The surface that this nanobody covered on its target, a DUF4296 domain-containing protein from Flavobacterium, was largely helical, with glutamates set among leucine and valine side chains. Every structure and outcome described here was computed, and none was tested by experiment.

Target sequence: MKKIFAFVVLFFAFTMNSFAQQEEVREEIALLAKSDAKEITEYLELGDTELSDFYRLFYYKHDELSKSTNEERKAVISKSVKASIEASITPDKLKKLNTNPKLFKKLTH

Starting nanobody sequence: DVQLQASGGGSVQAGGSLRLSCVASQNISSILSMGWYRQVPGSQRERVALIAGSIIKYAGSVEGRFTISRDNAKNSIYLQMNNLKPEDSAVYYCRALDGRIYWGQGTQVTVSS

The two are predicted to dock like this:
């Protein structure tokens, strides 16, 4: 009885700590996504609709990268993000983005 | 794995200043999020300051008094702590998020009345 109660208390405390860490990491992912979305929309002179769409894309990027320990998987994520950026902006905006390869690399990695 | 070494703690009187340093084992330009946390015995760790990309955030209790900064050339982040109060007394930890959470060793800050 005491050992079972102690195990339940330890299990409950463990799950509370894991939940708090998960929430903190999710907040940081959101901040990183916001940073990326602000940067691309300011550089390309895009509006609030694009800002919101890019926030969701970069949330996906950072969330997936935070789960990855494999370089091959990270490369797949980067390729997918790059393709999504290219599909979501006009050819003129893409031409402008391609003139800044440091920014483009930062946004896709 | 990221290894972090925090330093710069010590004892000061209220109103004084301290500067904490955290040196990382790898190039921090690739580390997306870094910050400072503090803990008083018997309490949960509290986030004090965070750099996430271009975004900087502070705990409300330290805003205006503390400044986090990043120096990629020295592979370091800093916490400049001005106008210190007894309530700021704690063990301070440096933290990085790079696939997983990494913590540095704590450095004690003690602020006397």
């Amino acid at each position: 009885m005491k050992k079972i109660f102690a195990f339940v208390v330890l299990f409950f405390a463990f799950t509370m700590n894991s939940f708090a860490q998960q929430e903190e990491v999710r907040e940081e992912i959101a901040l990183l996504a916001k940073s990326d979305a602000k940067e691309i929309t300011e550089y390309l002179e895009l509006g609030d609709t694009e800002l919101s769409d890019f926030y969701r894309l970069f949330y996906y990027k950072h969330d997936e990268l935070s789960k990855s320990t494999n370089e091959e998987r990270k490369a797949v994520i980067s390729k997918s993000v790059k393709a999504s950026i290219e599909a979501s902006i006009t050819p003129d905006k893409l031409k402008k983005l391609n003139t800044n390869p440091k920014l483009f690399k930062k946004l896709t990695h | 794995d990221v290894q972090l070494q925090a330093s710069g703690g010590g004892s000061v009187q209220a109103g004084g200043s301290l500067r904490l340093s955290c040196v990382a084992s790898q190039n921090i330009s690739s580390i997306l999020s870094m910050g400072w946390y503090r803990q008083v015995p018997g309490s949960q760790r509290e986030r004090v300051a965070l750099i996430a990309g271009s975004i900087i955030k502070y705990a409300g209790s330290v805003e205006g008094r503390f400044t986090i900064s990043r120096d990629n050339a020295k592979n370091s982040i800093y916490l400049q702590m001005n106008n210190l109060k007894p309530e700021d007394s704690a063990v301070y930890y440096c933290r990085a998020l790079d696939g997983r959470i990494y913590w540095g060793q704590g450095t004690q800050v003690t602020v006397s009345s």

Residues are numbered sequentially along each chain, without an antibody numbering scheme. At the start, the binder's CDR2 lay against target Leu31, Leu32 and Ser35, and its CDR3 against Gln21 and Val25. Between these patches, target Glu24, Glu27 and Glu28 formed hydrogen bonds and salt bridges with the binder.

## Gly99 to Asn

The first mutation changed binder Gly99, a CDR3 residue that grazed target Ser66, to Asn. Affinity was expected to stay about the same, and the starting design remained the baseline. The asparagine only brushed target Ser66 and Ser68, apparently finding no firm partner for its amide.

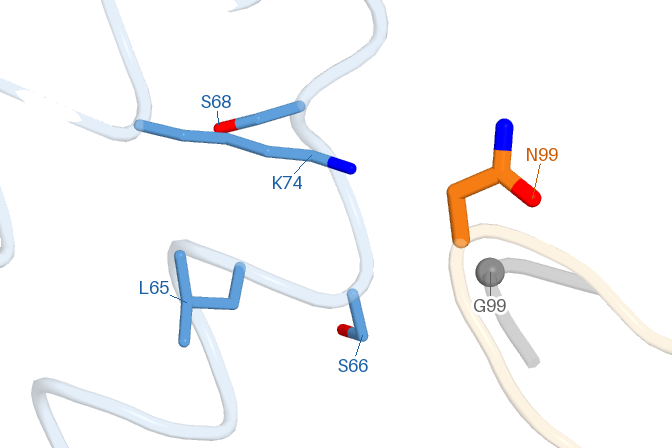
Gly99 to Asn, with the old residue in gray, the new one in orange and target Leu65, Ser66, Ser68 and Lys74 in blue. In every panel, a dashed line is a polar contact in that particular model; the description keeps to bonds found in a majority of the models.

## Ser33 to Arg

In CDR1, binder Ser33, which hydrogen-bonded to target Glu28, became Arg. The mutation was expected to reduce affinity. Arginine rested against target Glu28, Leu32 and Ser66 without forming a salt bridge, and although binder Arg47 gained one to Glu28, binder Ser54 lost its hydrogen bonds to target Ser35. The long side chain probably fitted poorly despite its complementary charge.

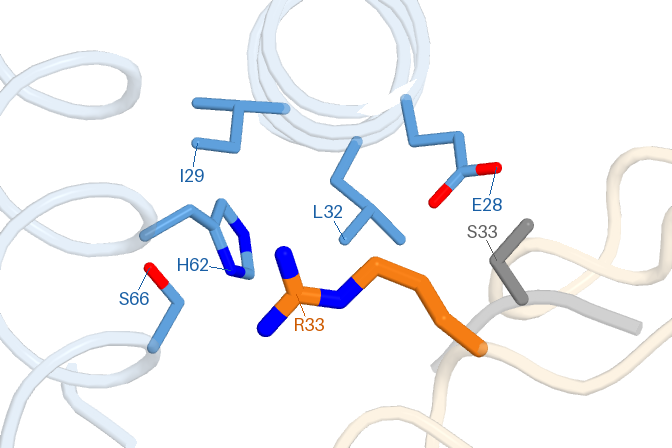
Ser33 to Arg, beside target Glu28, Leu32, His62 and Ser66.

## Leu50 to Phe

Binder Leu50, lying against target Glu28 from CDR2, was replaced by Phe. No appreciable change in affinity was predicted, so leucine stayed. The ring also reached target Leu31, and binder Arg47 gained contacts with target Glu24 and Glu28. There seemed to be room for a larger hydrophobic group, but no reward for it.

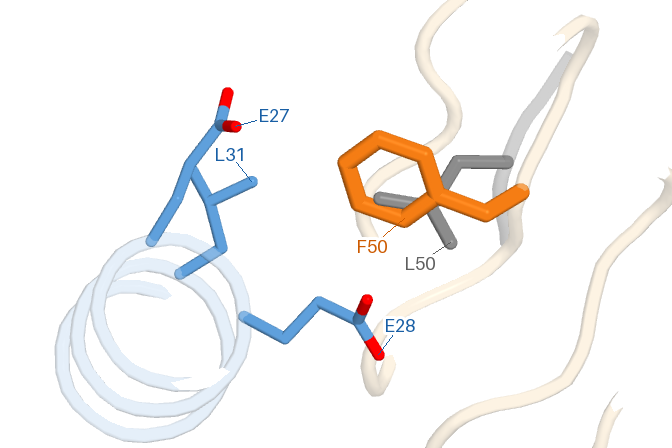
Leu50 to Phe, with target Glu27, Glu28 and Leu31.

## Ala52 to Ile

Binder Ala52 in CDR2, whose methyl group sat against target Leu31 and Leu32, was changed to Ile. This was expected to reduce affinity greatly. The variant could not be placed reliably on the target, so crowding by the β-branched side chain was only a possible explanation.

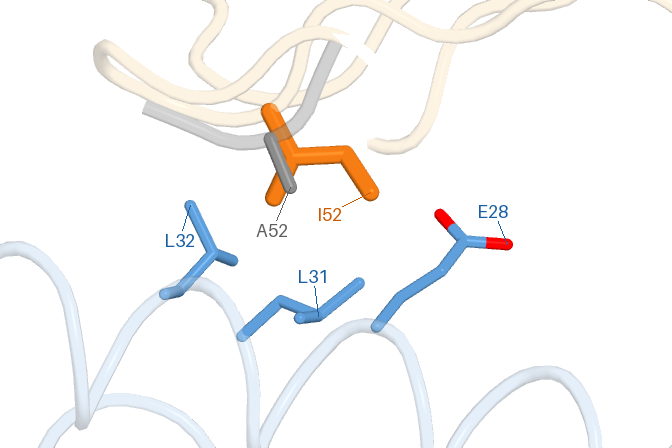
Ala52 to Ile, near target Glu28, Leu31 and Leu32.

## Ala52 to Ser

The same alanine, beside the same target leucines, was next changed to Ser. A large reduction in affinity was again predicted, with no dependable binding geometry. Serine adds little bulk, so the likelier cost was a hydroxyl group facing a nonpolar surface.

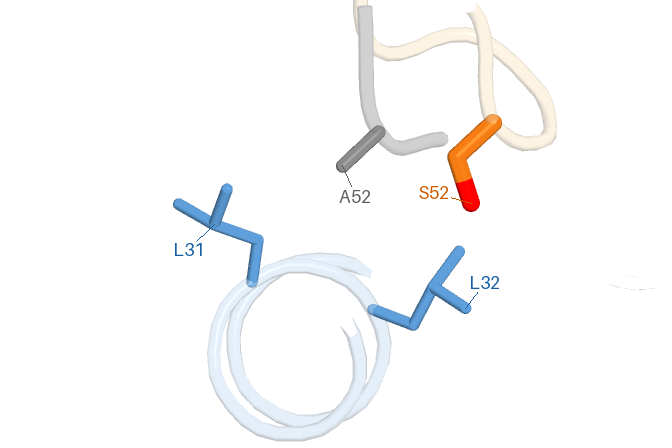
Ala52 to Ser, near target Leu31 and Leu32.

## Ala52 to Leu

Changing binder Ala52 to Leu offered target Leu31 and Leu32 a longer hydrocarbon in place of the methyl. It was expected to reduce affinity, though less severely than Ile or Ser. Its placement was also uncertain. Together, these variants suggested that the starting design preferred a residue both small and nonpolar here.

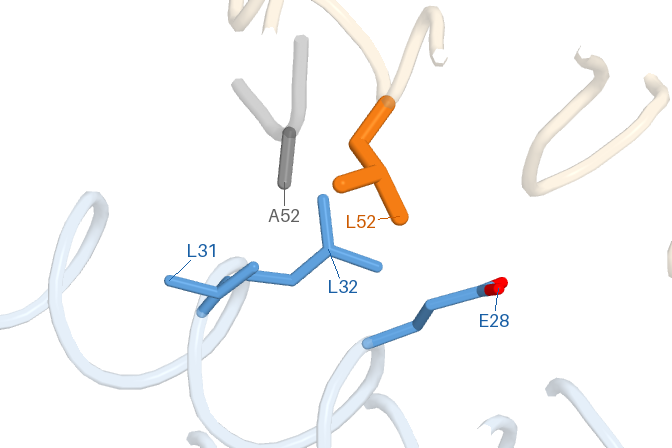
Ala52 to Leu, near target Glu28, Leu31 and Leu32.

## Leu32 to Phe

The binder's own Leu32, in CDR1, made only glancing contact with target Leu32 and His62 and was mutated to Phe. The mutation was expected to enhance affinity, and this variant became the baseline.

The ring settled against target Leu32, His62, Leu65 and Ser66, and the nanobody shifted. Binder Gly99 gained a backbone-to-backbone hydrogen bond with target Ser66, binder Ile55 moved from target Leu31 to Leu32, and binder Ser54 lost its bonds to target Ser35. The broad aromatic face probably covered surface that leucine could scarcely reach.

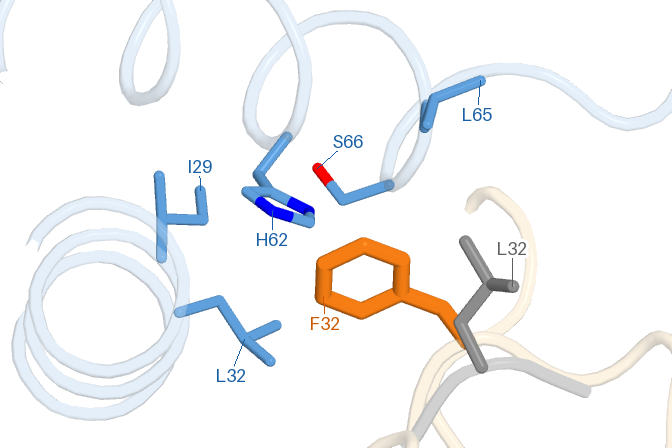
Leu32 to Phe, with the old binder laid onto the new pose beside target Leu32, His62, Leu65 and Ser66.

## Ser33 to Thr

On the Phe32 baseline, binder Ser33, still hydrogen-bonded to target Glu28, became Thr. The prediction was for reduced affinity. Threonine kept the bond and added packing against target Glu28 and Leu32, while further contacts appeared elsewhere. These gains did not explain the result, although the extra methyl may have strained a close fit.

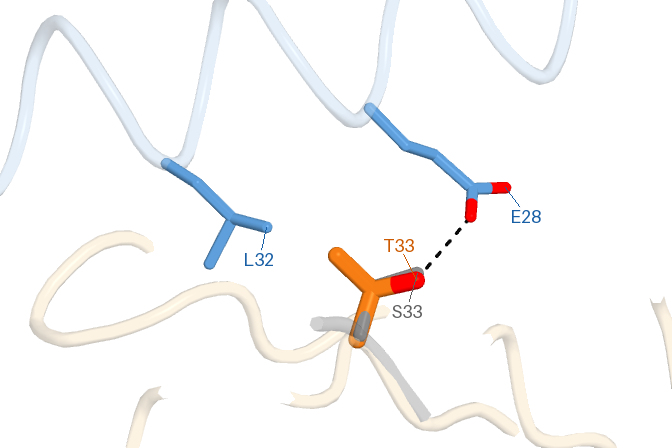
Ser33 to Thr, with the old binder laid onto the new pose beside target Glu28 and Leu32.

## Ile101 to Val

Binder Ile101 in CDR3, which touched target Gln21 and Val25, was shortened to Val. Expected affinity was essentially unchanged, and isoleucine was retained. Valine held on to Gln21 but no longer reached Val25, which suggested that this contact alone was dispensable.

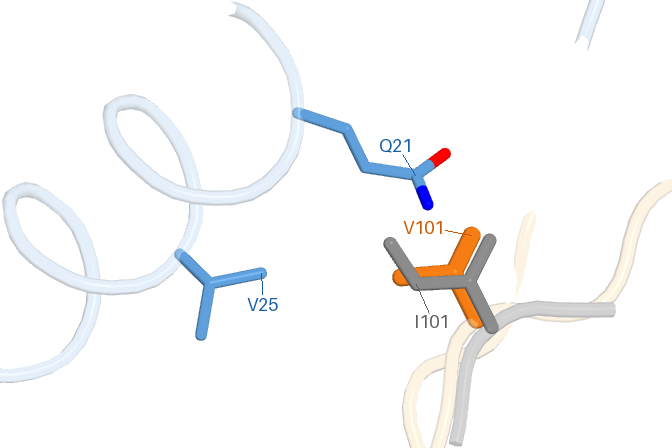
Ile101 to Val, with target Gln21 and Val25.

## Ile101 to Ser

Another variant took binder Ile101, the neighbor of target Gln21 and Val25, to Ser. This time affinity was expected to fall. Serine made no persistent contact with the target. Read alongside valine, it implied that the position needed enough nonpolar bulk to reach the helix.

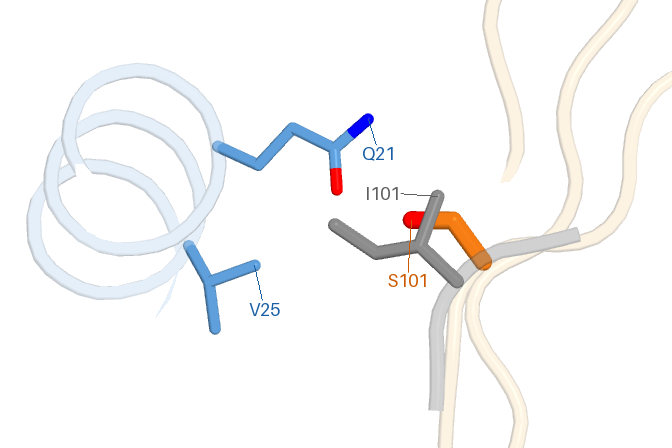
Ile101 to Ser, with target Gln21 and Val25.

## Ser33 to Asn

Mutating binder Ser33 to Asn put an amide in place of the hydroxyl that bonded to target Glu28. It was expected to reduce affinity sharply, and no trustworthy arrangement of the complex emerged. Since Arg, Thr and Asn are all larger than serine, limited space was a plausible common cause.

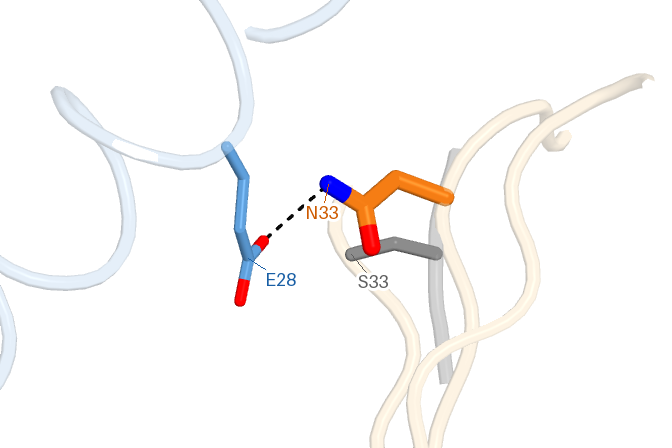
Ser33 to Asn, beside target Glu28.

## Ala52 to Leu alongside Phe32

Binder Ala52, now touching only target Leu32, was again changed to Leu. In this setting, predicted affinity was about level with the baseline, which kept its alanine. Leucine lay against target Glu28, Leu31 and Leu32, and binder Arg95 regained a salt bridge to target Glu24. The shift accompanying Phe32 may have made room for a mutation that had been unfavorable before.

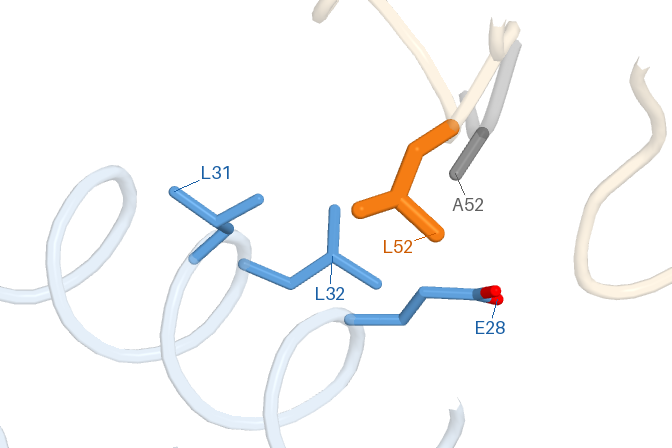
Ala52 to Leu in the Phe32 binder, near target Glu28, Leu31 and Leu32.

## Phe32 to Ile

Binder Phe32, spanning target Leu32, His62, Leu65 and Ser66, was replaced by Ile. The exchange was expected to reduce affinity. Isoleucine reached only target Leu32, and the nanobody shifted, recovering its original bonds to target Ser35 while losing the backbone bond to Ser66. Like leucine, it seemed too short to span the patch.

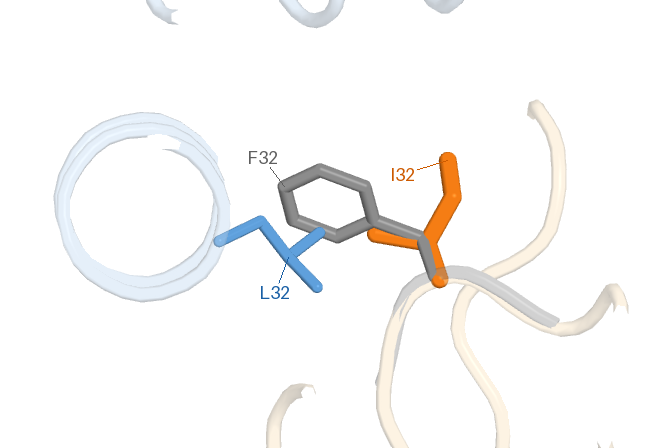
Phe32 to Ile, with the old binder laid onto the new pose beside target Leu32.

## Gly99 to Trp

Binder Gly99, bonded through its backbone to that of target Ser66, became Trp. Reduced affinity was predicted. The bond survived and the indole added contacts with target Lys67 and Thr69, so the contacts offered no explanation. Asparagine had been tolerated on the earlier baseline, making tryptophan's bulk a possible cause.

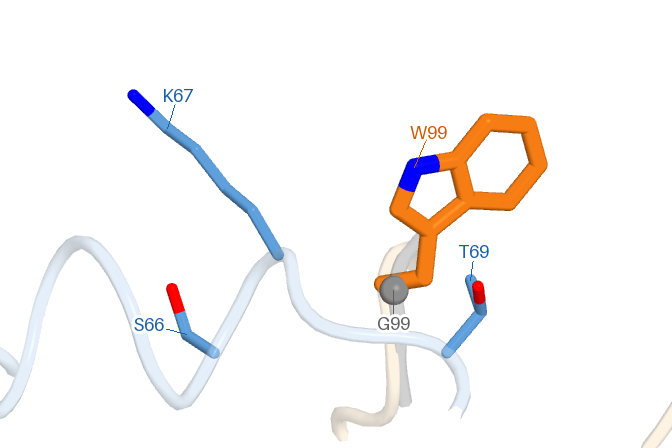
Gly99 to Trp, beside target Ser66, Lys67 and Thr69.

## Asp98 to Tyr

Binder Asp98 in CDR3, which only skimmed target Ser66 and Thr69, was mutated to Tyr. This was expected to enhance affinity, and Tyr98 joined Phe32 in the baseline. Tyrosine leaned on Thr69, in a target loop, and hydrogen-bonded to its backbone. Its greater reach probably allowed packing and polar contact where aspartate had managed little of either.

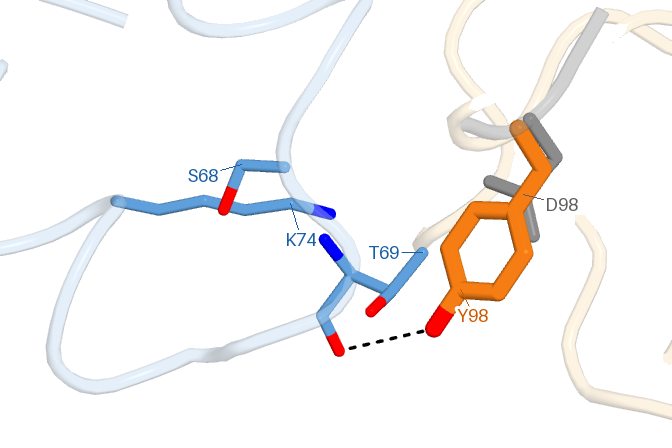
Asp98 to Tyr, beside target Ser68, Thr69 and Lys74.

## Phe32 to Met

Binder Phe32, still against target Leu32, His62, Leu65 and Ser66, was changed to Met. The variant was expected to have reduced affinity. Methionine touched the same residues, and binder Arg47 gained a salt bridge to target Glu27, but hydrogen bonds from binder Ser30, Ser54 and Tyr98 to target Lys74, Lys106 and Thr69, respectively, disappeared. A flexible chain may have positioned the binder less precisely than a rigid ring.

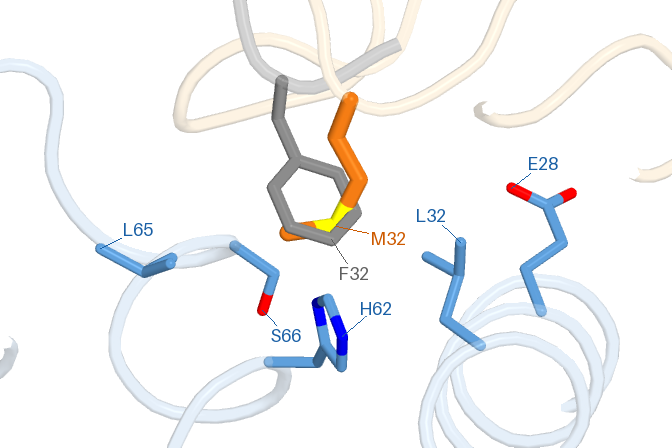
Phe32 to Met, among target Leu32, His62, Leu65 and Ser66.

## Arg95 to Ile

Binder Arg95 in CDR3, salt-bridged to target Glu28, was replaced by Ile. A steep reduction in affinity was expected, and the variant had no reliable placement. Isoleucine cannot pair with a carboxylate, so the acidic center of the site had probably lost an important countercharge.

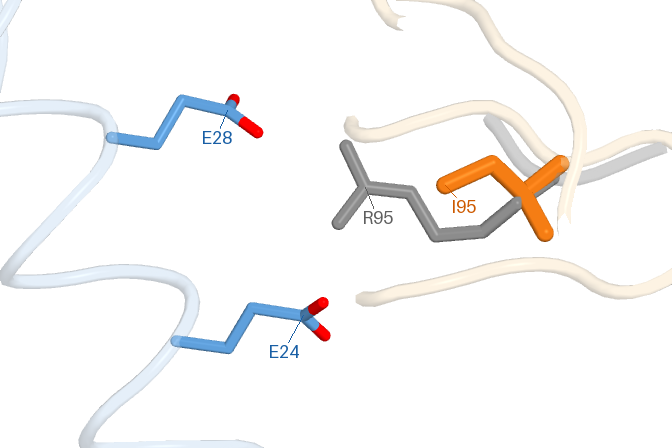
Arg95 to Ile, with the variant laid onto the earlier design's pose beside target Glu24 and Glu28.

## What the target favored

The best design overall carried Leu32 to Phe and Asp98 to Tyr. Together they were expected to enhance affinity greatly over the start, and the interface was modelled with confidence.

Final nanobody sequence: DVQLQASGGGSVQAGGSLRLSCVASQNISSIFSMGWYRQVPGSQRERVALIAGSIIKYAGSVEGRFTISRDNAKNSIYLQMNNLKPEDSAVYYCRALYGRIYWGQGTQVTVSS

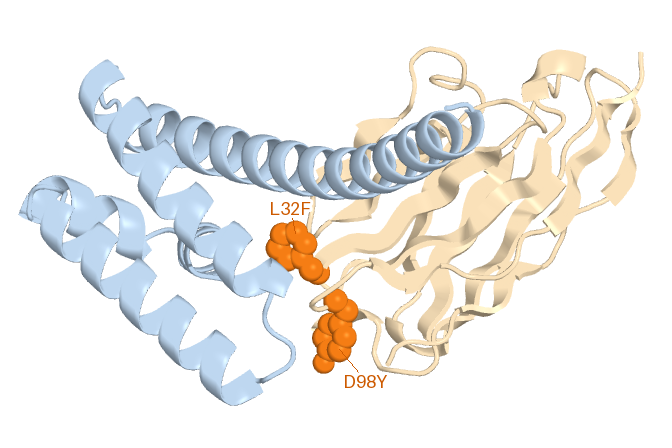
The final complex, with the target in pale blue, the binder in pale orange and the side chains of binder Phe32 and Tyr98 as orange spheres.

The predictions favored a polar center flanked by packing contacts. Target Glu28 was best served by the small hydroxyl side chain of binder Ser33 and the positive charge of Arg95, while binder Tyr37, never varied, bonded to target Glu24. Aromatic rings were preferred at binder position 32, where Phe spanned target Leu32, His62, Leu65 and Ser66, and at 98, where Tyr reached the target's Thr69 loop. Nonpolar binder residues completed the fit: Leu or Phe at 50, Ile or Val at 101, and Ala at 52, where Leu was tolerated only alongside Phe32.

The predictions argued against enlarging binder Ser33, replacing Arg95 with a hydrocarbon, or giving up the ring at 32. They also disfavored Ser at 101, Trp at 99 and, in the starting design, Ile or Ser at 52. Added contacts alone did not ensure higher predicted affinity, and both gains came where an aromatic side chain replaced a residue that had hardly reached the target.